The target is the addiction module toxin RelE from Candidatus Woesearchaeota.

Target sequence: MVYFTDIQPTEHYLKEHEKDVTWDKVVEIIFTTKDPRKKGNRFEIEKHGYYVLFEIKNKVLYVINAKKL

Starting nanobody, numbered sequentially along the chain: QVQLVESGGGLVQAGGSLRLSCAASGAVDSIGLMTWFRQAPGKEREFVAAVWVEDGSTTYLPSVKGRFTISRDNAKNTVYLQMSSLKPEDTAVYYCGGVRDDPDKVSFYPDYWGQGTQVTVSS

All structures and effects on binding are computed predictions, not measurements.

F108Y, in the binder's CDR3, is strongly favored by the calculation. Phenylalanine rests against target I30 and F31. Tyrosine keeps both, also reaches M1, V2 and F4, and hydrogen-bonds to the V2 backbone. The hydroxyl probably gives the ring a polar anchor in an otherwise hydrophobic patch. This mutant becomes the incumbent.

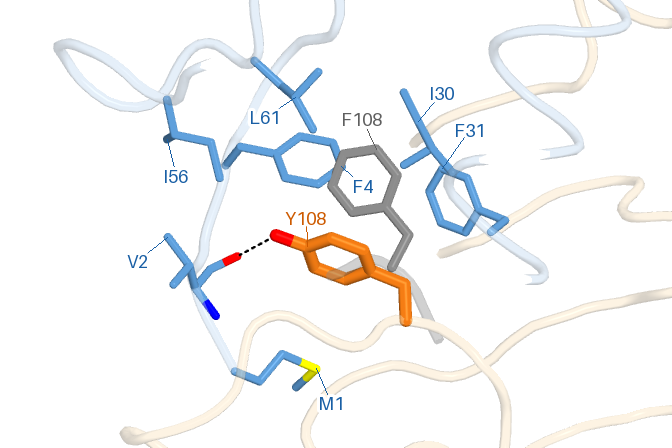
F108Y, with the old side chain gray, the new one orange, and target residues including M1, V2, F4, I30 and F31 blue. Throughout, dashed lines are the polar contacts of just the one model drawn; the description keeps to bonds found in a majority of the models.

With W52F in CDR2, predicted affinity is higher. Either ring lies against target M1, Y3 and F4, though tryptophan's hydrogen bond to the F4 backbone is lost. Among other rearrangements, binder E54 meets target Y3 and binder D101 bonds to the M1 backbone. The smaller ring may let its neighbors settle better. W52F is carried forward.

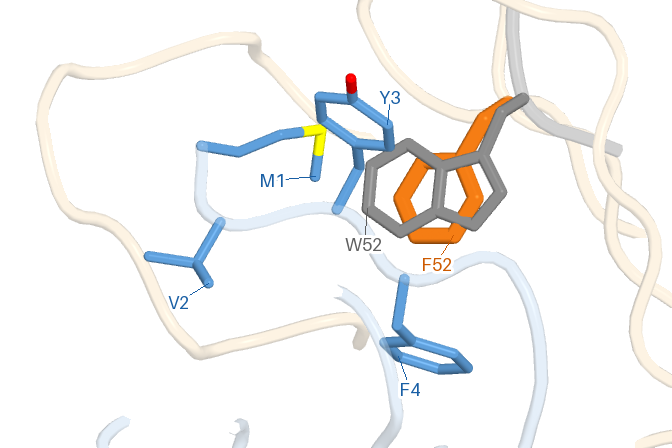
W52F beside target M1, V2, Y3 and F4.

S57L/S107Y comes out far behind in the prediction. In CDR2, L57 keeps target T5 and adds K59. In CDR3, Y107 trades serine's hydrogen bond to the target T33 backbone for one to the I30 backbone, and presses against F4, I30, T33 and P36. The binder shifts, suggesting that the added bulk fits poorly, but neither mutation can be blamed alone.

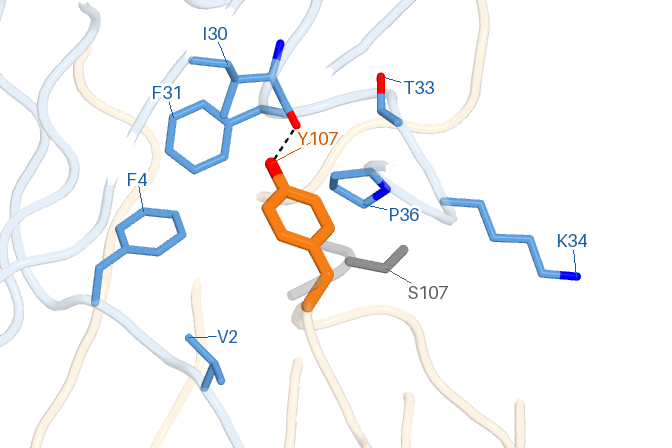
S107Y among target residues including F4, I30, T33 and P36.

The reversion Y108F is strongly disfavored by the calculation. The ring still touches target F4 and F31 but loses M1 and the hydrogen bond to the V2 backbone. Farther away, binder L61 and S63 let go of target D24. Since only a hydroxyl is removed, this supports its role as an anchor, and Y108 stays.

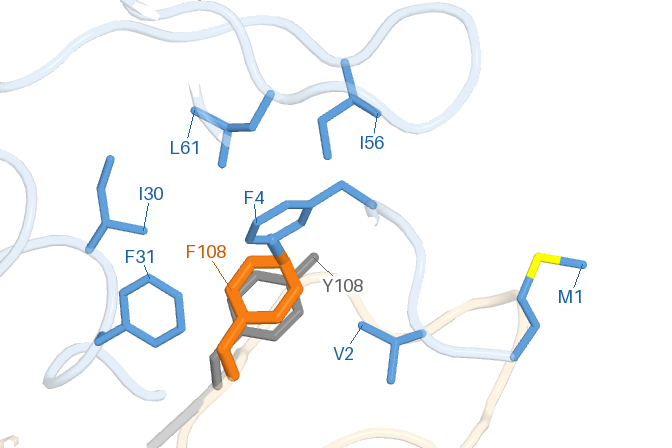
Y108F near target M1, V2, F4, I30 and F31.

D101E, in CDR3, lowers predicted affinity. Both acids hydrogen-bond to the backbone of target M1, so the contacts do not explain the difference. The incumbent keeps aspartate.

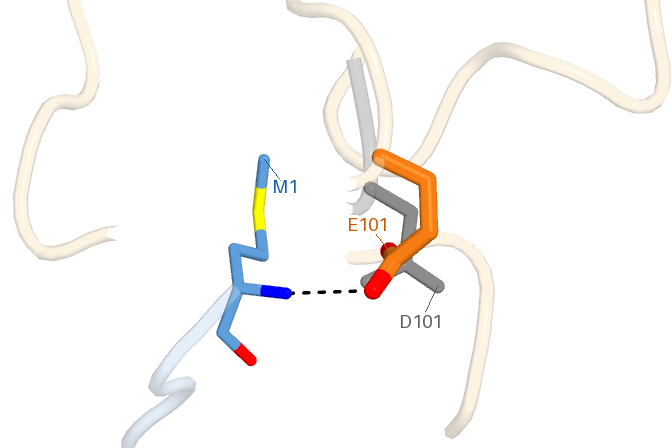
D101E next to target M1.

The CDR3 pair K105R/V106L comes out ahead in the prediction. R105 stays against target M1 but lacks lysine's backbone hydrogen bond with V2. Position 106 moves from target V2, F43 and F54 to P36 and K38, where the proline ring and lysine's aliphatic stem may suit the longer leucine. The separate contributions are unknown, and both mutations join the incumbent.

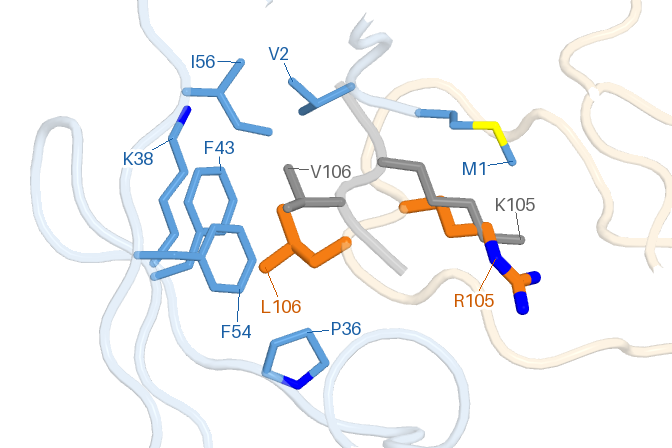
K105R/V106L with target residues including M1, V2, P36, K38, F43 and F54.

For R105K/Y108F, predicted affinity is much lower. K105 leaves target M1 and only grazes D35, while F108 picks up I30 but cannot bond to the V2 backbone as tyrosine does. Binder D101 and D102 also lose hydrogen bonds to target Y3 and M1, respectively. The earlier reversion points to the missing hydroxyl, though this pair cannot apportion the loss. Neither mutation is kept.

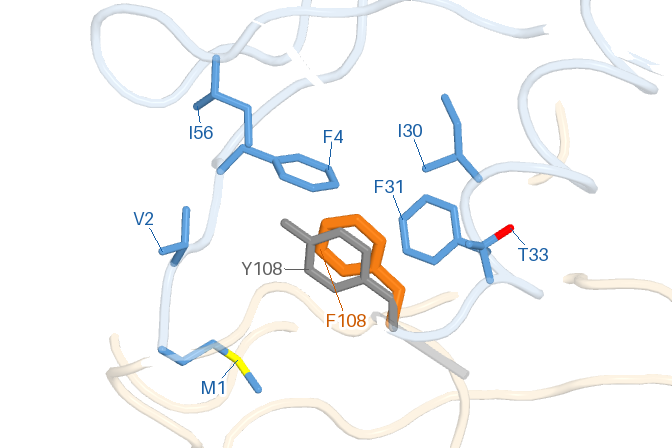
Y108F amid target residues including V2, F4, I30, F31 and T33.

The calculation disfavors P103I in CDR3. Proline and isoleucine alike only brush target M1, and a new contact between binder L106 and target F43 offers no clear explanation. Proline may help by restraining the loop, and it is retained.

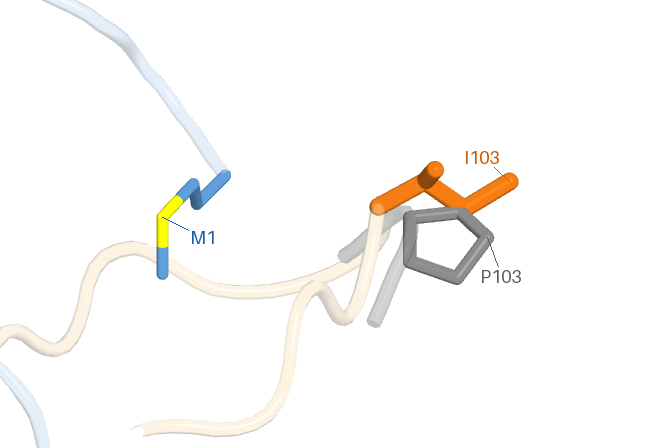
P103I alongside target M1.

E54D/V99E falls far behind the incumbent in the prediction. In CDR2, position 54 loses its faint contact with target Y3. In CDR3, valine sits against target M1, whereas glutamate hardly reaches it. The binder also moves, with framework F47 leaving target V27 and E28. A charge beside methionine's nonpolar side chain is a plausible cost, but E54D may contribute too.

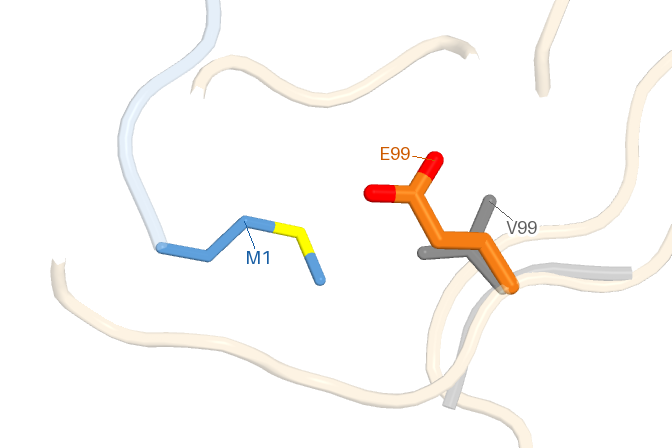
V99E and target M1, with the old binder laid onto the new pose.

Y108F alone, now in the incumbent carrying R105 and L106, again gives much lower predicted affinity. Phenylalanine keeps target F4 and F31, adds I30 and makes a backbone hydrogen bond with T33. These apparently cannot replace the bond to V2. Removing the hydroxyl is thus enough for a large loss even with R105 in place.

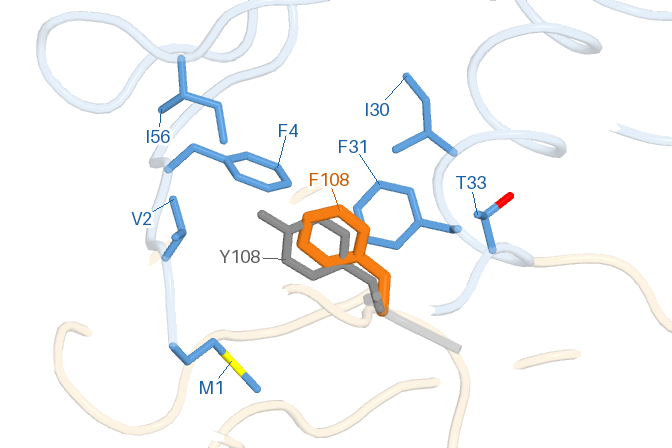
Y108F shown with target M1, V2, F4, I30, F31 and T33.

Y109N, in CDR3, is heavily disfavored by the calculation. Asparagine keeps tyrosine's contacts with target T32 and K34 and even adds a hydrogen bond to the T32 backbone. Yet the binder repositions, with its F47 leaving target V27 and E28 and its T59 engaging target F4. The broad aromatic ring may be what steadies the incumbent's orientation.

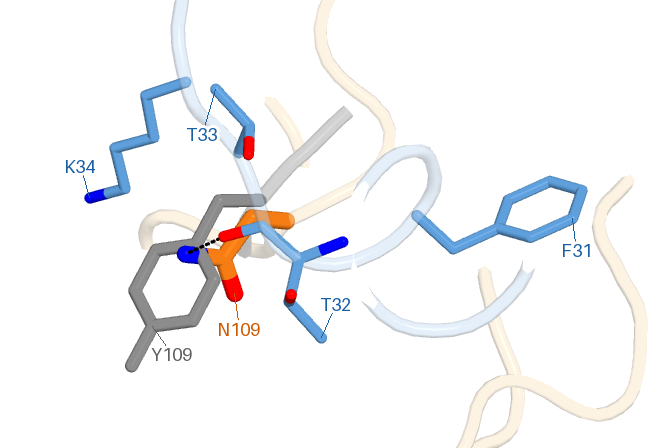
Y109N beside target F31, T32, T33 and K34.

S57G/D102S comes out about level in the prediction. Glycine retains only a light touch on target F4 and T5, where serine rested on T5. In CDR3, position 102 bonds to target M1 backbone to backbone, which serine also manages. New contacts elsewhere include a salt bridge from binder D55 to target K59. Both side chains may be dispensable, or the effects may cancel. The incumbent is unchanged.

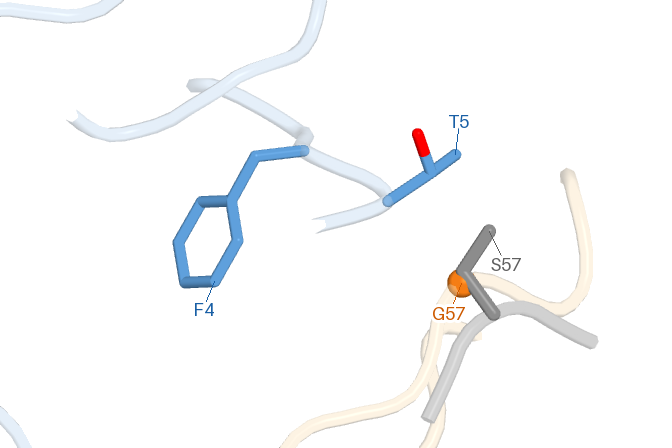
S57G near target F4 and T5.

Predicted affinity is far lower with Y108L. Leucine makes hydrophobic contact with target F4, I30 and F31 but has no side-chain donor for the V2 backbone. As with phenylalanine, nonpolar contact alone seems insufficient here.

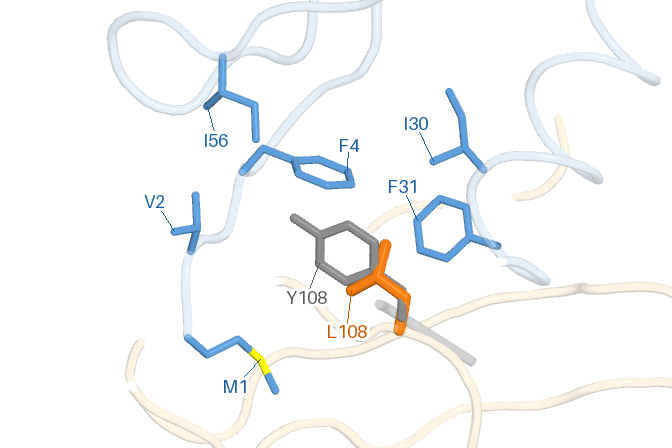
Y108L among target residues including M1, V2, F4, I30 and F31.

L106I comes out behind in the prediction. Isoleucine keeps target P36, gives up K38, and touches V2 and F43, as valine did. Binder R105 and S107 gain hydrogen bonds to the target backbone, without rescuing the result. Leucine's shape, branching farther from the backbone than in valine or isoleucine, may better reach K38. L106 stays.

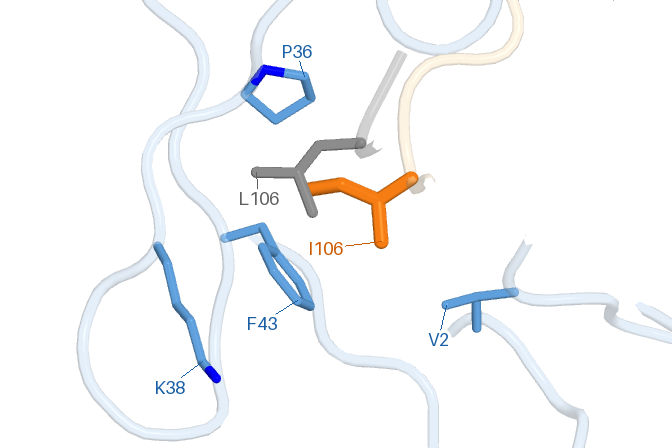
L106I with target V2, P36, K38 and F43.

The calculation strongly disfavors Y109Q. Glutamine still meets target T32 and K34, but the binder shifts much as it did with asparagine, and its F47 again parts from target V27 and E28. Similar results from amides of different lengths suggest that tyrosine's size or flat face matters.

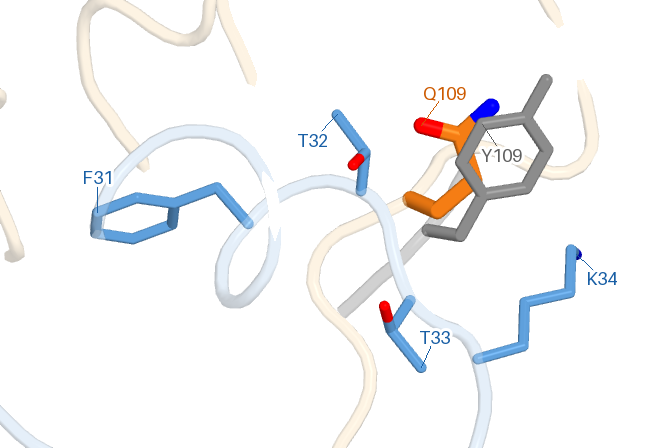
Y109Q next to target F31, T32, T33 and K34.

V99P gives much lower predicted affinity. Proline scarcely touches target M1, against which valine fits, and binder D101 loses its hydrogen bond to the M1 backbone. Proline may distort the base of CDR3. Weakened contact with M1 is shared with the mutant containing V99E and could contribute to both losses. Valine is kept.

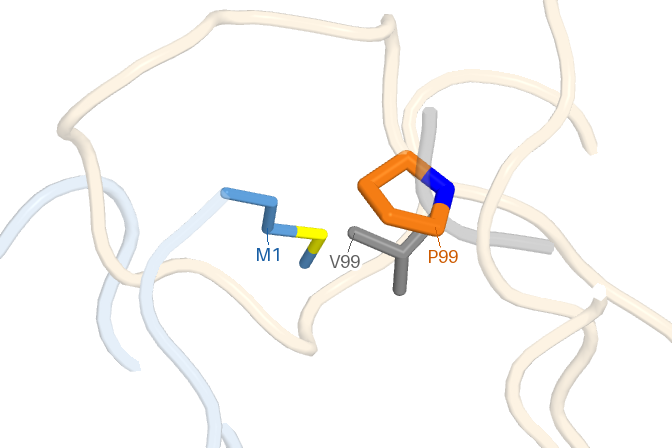
V99P beside target M1.

The best design overall is W52F/K105R/V106L/F108Y, which comes out far ahead of the starting nanobody in the prediction and has a confidently modelled interface.

Final sequence: QVQLVESGGGLVQAGGSLRLSCAASGAVDSIGLMTWFRQAPGKEREFVAAVFVEDGSTTYLPSVKGRFTISRDNAKNTVYLQMSSLKPEDTAVYYCGGVRDDPDRLSYYPDYWGQGTQVTVSS

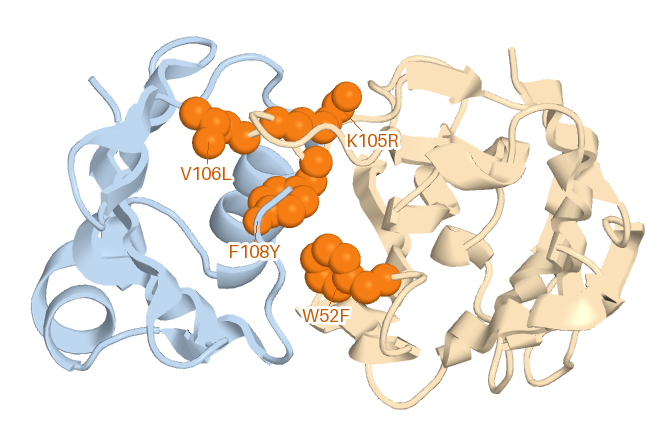
The final complex, with the target pale blue, the binder pale orange, and side chains that differ from the start as orange spheres.

The predictions favor a binder that holds both the target's N-terminal residues M1 to T5 and its stretch from W23 to K38. Binder Y108 bridges the two and is the clearest preference, with a ring for target F4 and F31 and a hydroxyl for the V2 backbone. At binder position 109, tyrosine is favored against target T32 and K34, and at 52, phenylalanine is preferred to tryptophan against target M1, Y3 and F4. Around target M1, the calculation prefers the binder's nonpolar V99, short acidic D101 and rigid P103. Binder R105 and L106 are favored as a pair, with leucine reaching target P36 and K38. Framework F47, L61, P62 and S63 cover the target helix, though their own preferences are untested.

The predictions argue against phenylalanine or leucine at binder position 108, amides at 109, proline at 99, glutamate at 101, and isoleucine at 103 or 106. They also disfavor the bulky S57L/S107Y pair and E54D/V99E, while tolerating S57G/D102S. A new hydrogen bond is no guarantee of higher predicted affinity: every mutant that shifts the binder's pose gains hydrogen bonds and still comes out far behind.